The target was a CS domain-containing protein from Echinostomatoidea.

Target sequence: MAQSKEATVPNYGILEPSSDTVILNLSIRGVKPAPKLTFFKNSSEAANGDILIDFKEKEFRFEFIGRNELANKRYRLRLCDLPGDLNTGRCKYKVIKDSVLIVLKKKDSSRAWLSDISSLDPVDDD

Starting nanobody, numbered sequentially along the chain: QVQLQESGGGLVQPGGSLRLSCAASGLTSSILDMGWFRQAPGKEREFVAMIILIGDDTDYADSVKGRFTISRDNGKNTVYLQMDSLKPEDTAVYYCAAALELPDYRDDPGEYDSWGQGTQVTVSS

Predicted complex (target, then binder):
Amino acid sequence: MAQSKEATVPNYGILEPSSDTVILNLSIRGVKPAPKLTFFKNSSEAANGDILIDFKEKEFRFEFIGRNELANKRYRLRLCDLPGDLNTGRCKYKVIKDSVLIVLKKKDSSRAWLSDISSLDPVDDD
Amino acid sequence: QVQLQESGGGLVQPGGSLRLSCAASGLTSSILDMGWFRQAPGKEREFVAMIILIGDDTDYADSVKGRFTISRDNGKNTVYLQMDSLKPEDTAVYYCAAALELPDYRDDPGEYDSWGQGTQVTVSS
């Protein structure tokens, strides 16, 4: 079956809390974190959707495919040409109520990324 | 550096209430998570509650759910722990903690970068 083009780009904010970290706060209304799989680990998965994320050296891709009460929701975000290389093994995401936080870790933390990332336009190439 | 100062501990009867405060100072803009841990005599330090400062998402140990509420003041770098329906087993030194990265394991003290010196809470008749 051909992939749908009805996915929309989520609204997001950008924070740079430290020299090696950028956080994108994606607004995904209605999303809920999944129950914890174990007592010691916080869940990064959504209870009511599936998240696909791929971190590459100078880009990442995100997709949310809603389930249950969010079955009619699909979001995509792809940012290319990031200002520097990602430390991909340290990048992650976290689901909280109504949001997905994408944590980007820089290989080189000597340069702030906030203004550069704020000026990037999401890329629509599925 | 981040410095944390707790206040609000004391002696209270079972069923009573206390409100703990934790004031953060220093490099506070880098804090992503703040939480409360406690340590009773002869026991290990255990997780009580946390708040992710982005979006004010909260989490609690099962033993305190429905009785304790973590919150923060948007106009200050202060986090609160409202403790209601206190029980003798809540007696402990309560520690405020701050993390500069989002913890993967909420109940692992090693994931927190800064700690207060602790405030005693004693629940006794």

All structures and effects described here were computed, and none was measured in an experiment.

The first mutant, G55S+P103D, altered a CDR2 glycine that grazed target I96 and a CDR3 proline that lay lightly against target N42 and K94. It was predicted to destabilize the complex severely. No reliable binding pose emerged, so neither change could be singled out, and the starting design remained the reference, the best design so far.

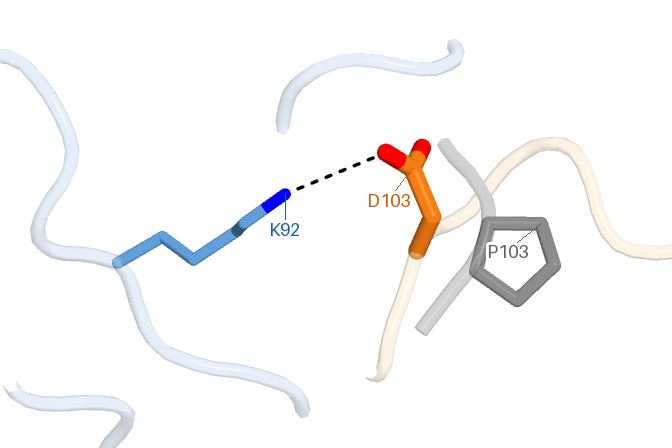
P103D near target K92, with the old side chain in gray, the new one in orange and target residues in blue. Only one of the repeated predictions is pictured each time, with dashes for its possible hydrogen bonds; the text goes by what most predictions agree on, which may be fewer bonds.

P103V replaced the same proline on its own. The mutant was predicted to bind more tightly and became the reference. The new valine made a backbone hydrogen bond to K94, on a strand of the target. Removing the proline ring may have let CDR3 settle more comfortably against that strand.

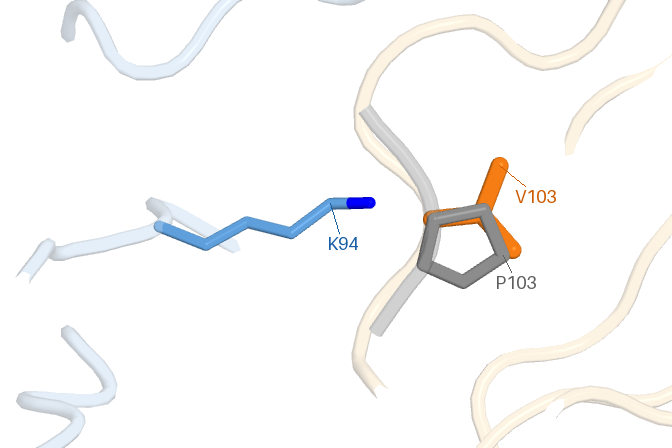
P103V beside target K94.

D57Y+A99S changed a CDR2 aspartate that rested on target I96 and a CDR3 alanine with no lasting target contact. Predicted affinity was lower. The tyrosine also rested on I96 and the serine found no partner, so the contacts did not explain the loss.

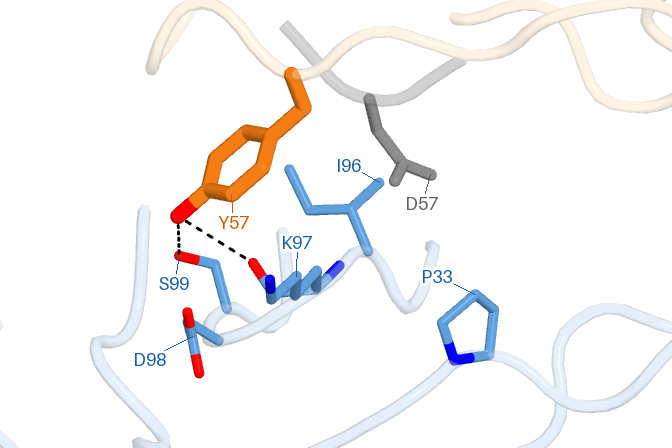
D57Y with target P33, I96, K97, D98 and S99.

In D59S+E101M, the CDR2 aspartate had made no consistent contact, whereas the CDR3 glutamate had formed salt bridges with target R90 and K105. The mutant came out far behind in the prediction and could not be placed reliably on the target. Methionine cannot pair with positive charges, making the loss of those bridges a plausible cause, although D59S may have contributed.

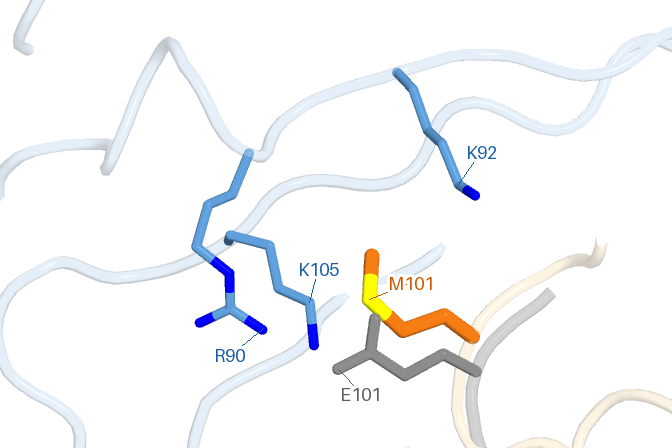
E101M among target R90, K92 and K105.

Y105V replaced a CDR3 tyrosine that lay against F40 and K41 in a target loop. Predicted affinity was essentially unchanged, and the reference was kept. Valine made no persistent contact, which suggested that the ring's packing had contributed little. A visible contact need not be an important one.

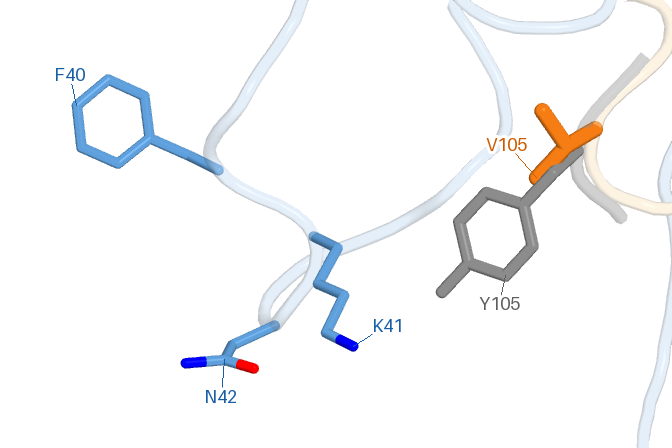
Y105V near target F40, K41 and N42.

S30F+R106D removed a CDR1 serine hydrogen-bonded to the backbone of target P17 and a CDR3 arginine that had no stable partner in the reference. The mutant was inferior by the score. Phenylalanine only brushed P17, while the aspartate formed a salt bridge with target K94 and binder Y105 gained contact with target T38. These gains evidently did not offset the cost, which could have come from either change.

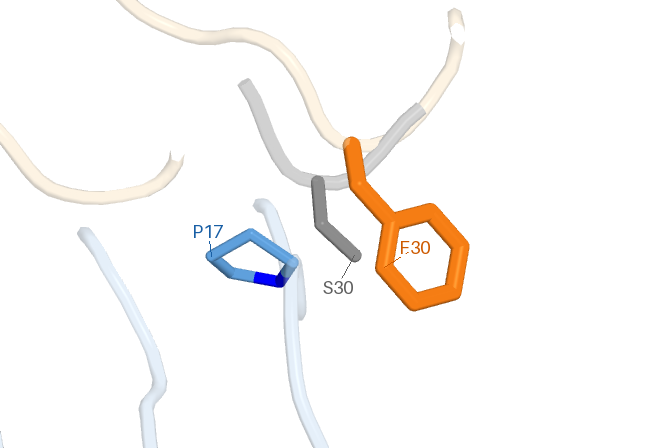
S30F beside target P17.

I52L+R106K changed a CDR2 isoleucine packed against target K94, along with the same unpartnered arginine. Weaker binding was predicted. The leucine leaned on target I96 instead, and the lysine just reached target K36. Both changes conserved chemical character, but moving the side-chain branch at position 52 may have spoiled the local fit.

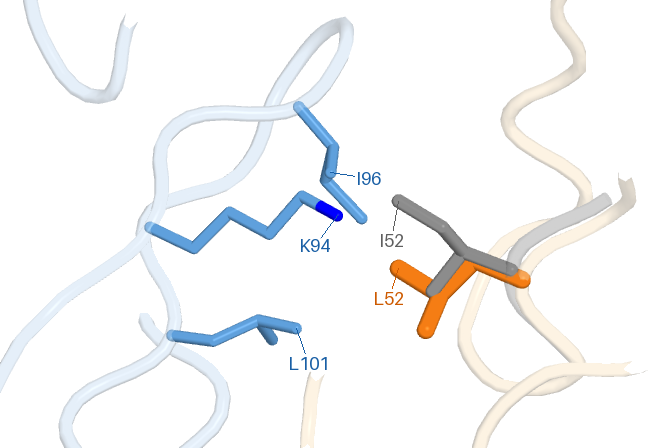
I52L with target K94, I96 and L101.

S30R+R106Y again replaced the serine bonded to target P17 and the free arginine. It came out about level in the prediction and was not kept. The new arginine skimmed target P17 and S18, and the tyrosine lay against target K36. Either the serine's hydrogen bond mattered little or the new packing compensated for it.

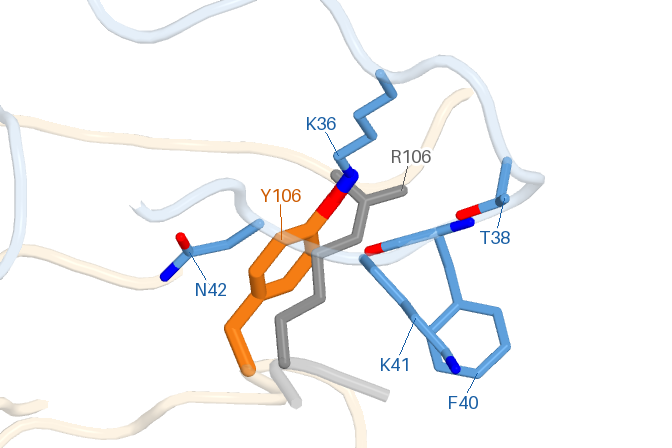
R106Y with target K36, T38, F40, K41 and N42.

I54V+G55L altered neighbors in CDR2: an isoleucine packed on target L15, I23 and L101, and the glycine at the edge of target I96. The pair was predicted to stabilize the complex and was carried into the new reference. In a shifted pose, valine sat on target L15 and P17, and leucine covered target L15 and L101. Binder Y105 gained target K36, while binder S30 lost its hydrogen bond and binder L32 left target I23. Spreading aliphatic side chains over both positions probably suited this hydrophobic patch, though their separate effects were unknown.

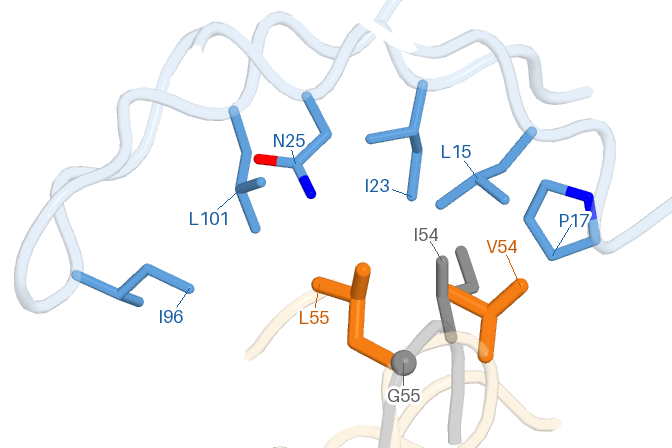
I54V+G55L with target L15, P17, I23, N25, I96 and L101, the old binder overlaid on the new pose.

D57E+Y105S changed the aspartate on target I96 and the tyrosine that now lay on target K36 and L37. Predicted affinity fell. Glutamate kept the I96 contact, but serine hardly reached K36. Lost packing was a possible reason, yet valine had earlier been tolerated at position 105, so the longer acid at 57 was also suspect.

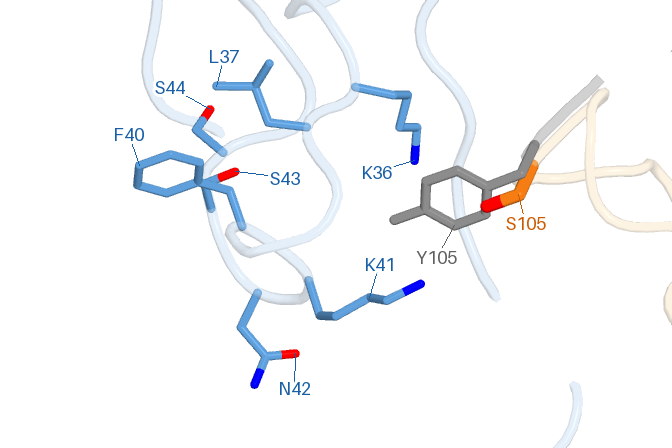
Y105S near target K36, L37 and the stretch from F40 to S44.

I52T+D57Y replaced an isoleucine that now only skirted target K94, I96 and L101, together with the aspartate on I96. The score could scarcely separate this mutant from the reference, which stayed in place. Threonine had no regular contact, tyrosine rested on I96, and binder V54 lost target P17. The changes may each have been neutral or may have cancelled out.

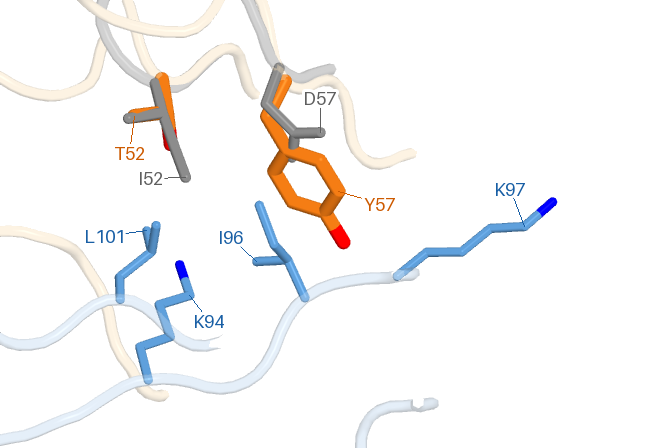
I52T+D57Y with target K94, I96, K97 and L101.

S30D+Y105R put charges in place of a serine that grazed target S18 and the tyrosine on target K36 and L37. Predicted affinity hardly moved, and neither change was retained. The aspartate stayed loosely near S18, the arginine lay along target K41, and binder D104 gained packing on target K92. Both positions seemed peripheral enough to accommodate a charge.

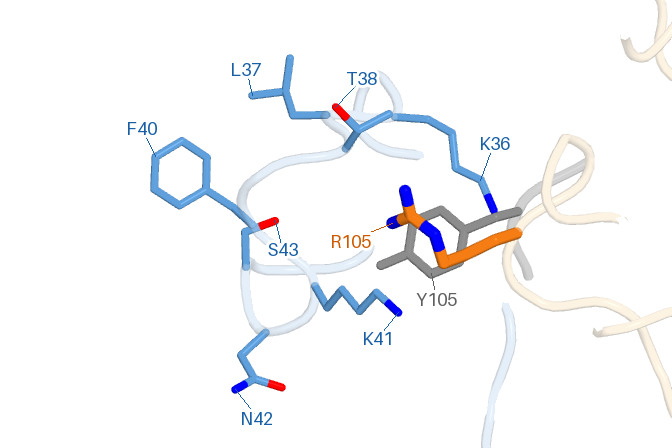
Y105R with target K36, L37, T38 and F40 to S43.

D57Y+L102I changed the aspartate on target I96 and a CDR3 leucine that packed on target K94 and V103 while its backbone bonded to target K92. This mutant was superior by the score and became the reference. Tyrosine took over the I96 contact, and isoleucine kept the backbone bond while packing on target I23 and V103. Binder L32 reached target T21 and binder D104 packed on K92, although binder E101 came close to the similarly charged target D20. Isoleucine favors an extended backbone and may have fitted the hydrophobic strand surface better. D57Y had brought no net gain in other pairings, which hinted at L102I without isolating it.

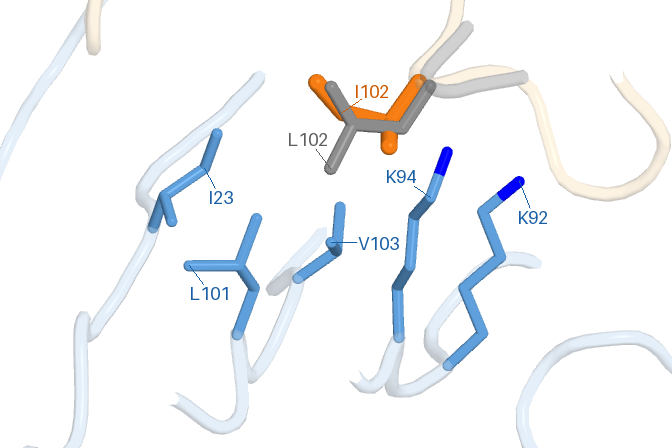
L102I with target I23, K92, K94, L101 and V103.

L55F+V103P replaced the leucine on target L15 and L101 and restored proline in place of the valine bonded to the target at K94. It was predicted to bind much more weakly. Phenylalanine extended the contact to target I23 and N25, but binder I102 lost I23 and binder L32 lost target T21. The ring may have crowded the patch, and the proline reversed an earlier gain. A backbone bond to K94 survived and binder D104 added another, so such bonding alone did not account for valine's advantage.

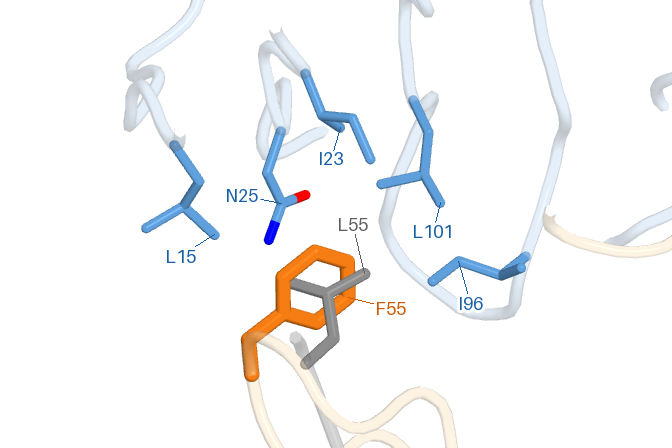
L55F with target L15, I23, N25, I96 and L101.

L55S+Y57F changed the same leucine and removed the hydroxyl from the tyrosine on target I96. Predicted affinity dropped sharply. Phenylalanine still rested on I96, whereas serine made only glancing contact with target N25, I96 and L101. Binder I102 traded target V103 for K94, and binder L32 lost target T21. The likelier cause was that a small polar residue could not cover the hydrophobic patch.

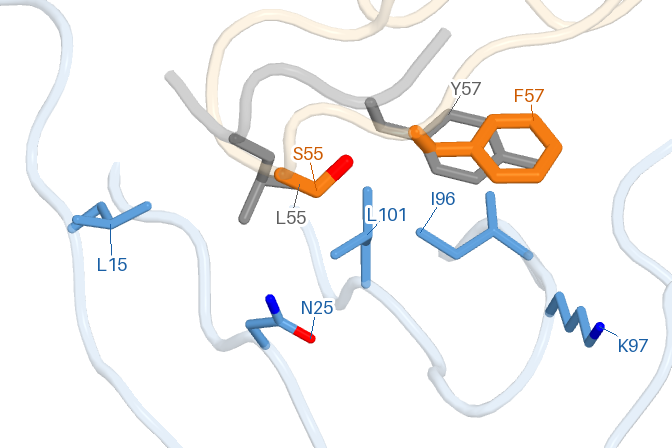
L55S+Y57F with target L15, N25, I96, K97 and L101.

L55Y+R106Y replaced the leucine on target L15 and L101 and an arginine that now sat near the positive charge of target K36. The prediction put the mutant far behind. Binder Y55 spread over target L15, I23, N25 and L101, while binder Y106 only brushed target K94. Binder L32 and V54 lost target T21 and P17, respectively. Since R106Y had been tolerated in an earlier pairing, the ring at 55 probably displaced its neighbors, at a cost exceeding the value of its extra contacts.

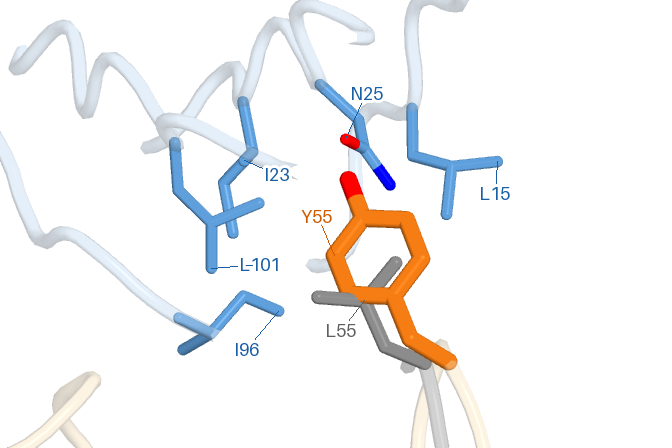
L55Y with target L15, I23, N25, I96 and L101.

E101D+I102D shortened the glutamate bridging target R90 and K105 and placed a charge where isoleucine had packed on target I23 and V103. A large destabilization of the complex was predicted. The pose shifted, binder D101 barely reached K105, and binder V103 lost its backbone bond to target K94. Binder D102 and D104 formed salt bridges with target K92 and K94, respectively. These apparently could not replace the glutamate's reach and the isoleucine's hydrophobic packing.

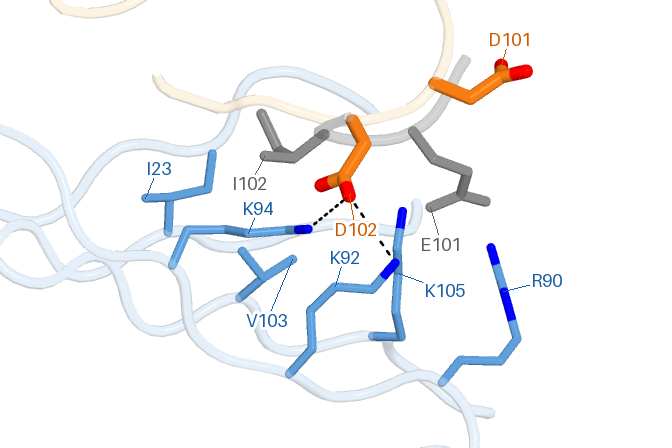
E101D+I102D with target I23, R90, K92, K94, V103 and K105.

The best design overall carried I54V+G55L+D57Y+L102I+P103V. It was predicted to bind much more tightly than the starting nanobody, with a confidently modelled interface.

Final sequence: QVQLQESGGGLVQPGGSLRLSCAASGLTSSILDMGWFRQAPGKEREFVAMIILVLDYTDYADSVKGRFTISRDNGKNTVYLQMDSLKPEDTAVYYCAAALEIVDYRDDPGEYDSWGQGTQVTVSS

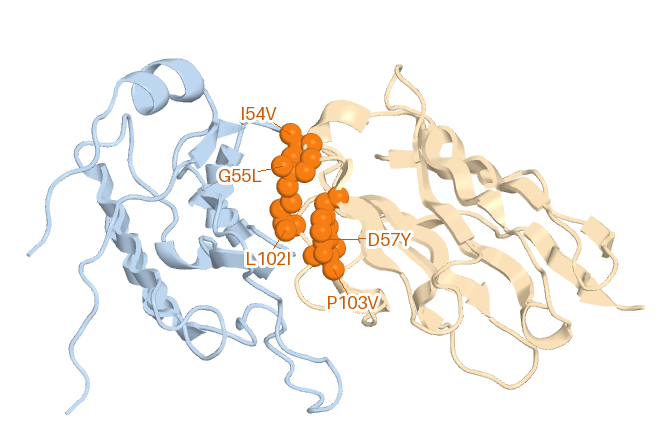
The final complex, with the target in pale blue, the binder in pale orange and the side chains that differ from the start as orange spheres.

For this target, the predictions favored moderately sized aliphatic side chains on the hydrophobic surface: binder V54 and L55 over target L15, P17 and L101, and binder I102 on target I23 and V103. Binder L32 on target P17 and T21, and binder Y57 on target I96, completed that packing. In CDR3 they favored backbone bonds from positions 102 and 103 to target K92 and K94, valine over proline at 103, and a glutamate at 101 long enough to reach target R90 and K105. Binder D104 and D108 formed further salt bridges with target K92 and K41, though their importance was not tested. Binder positions 30, 105 and 106 appeared more permissive.

The changes to avoid were aromatic rings or serine at binder position 55, a shorter or uncharged residue at 101, and aspartate at 102 or 103. Each appeared only in paired changes, so these cautions remained inferences. Overall, the predictions favored side chains that fitted the hydrophobic surface without disturbing their neighbors over those that simply added contacts or salt bridges.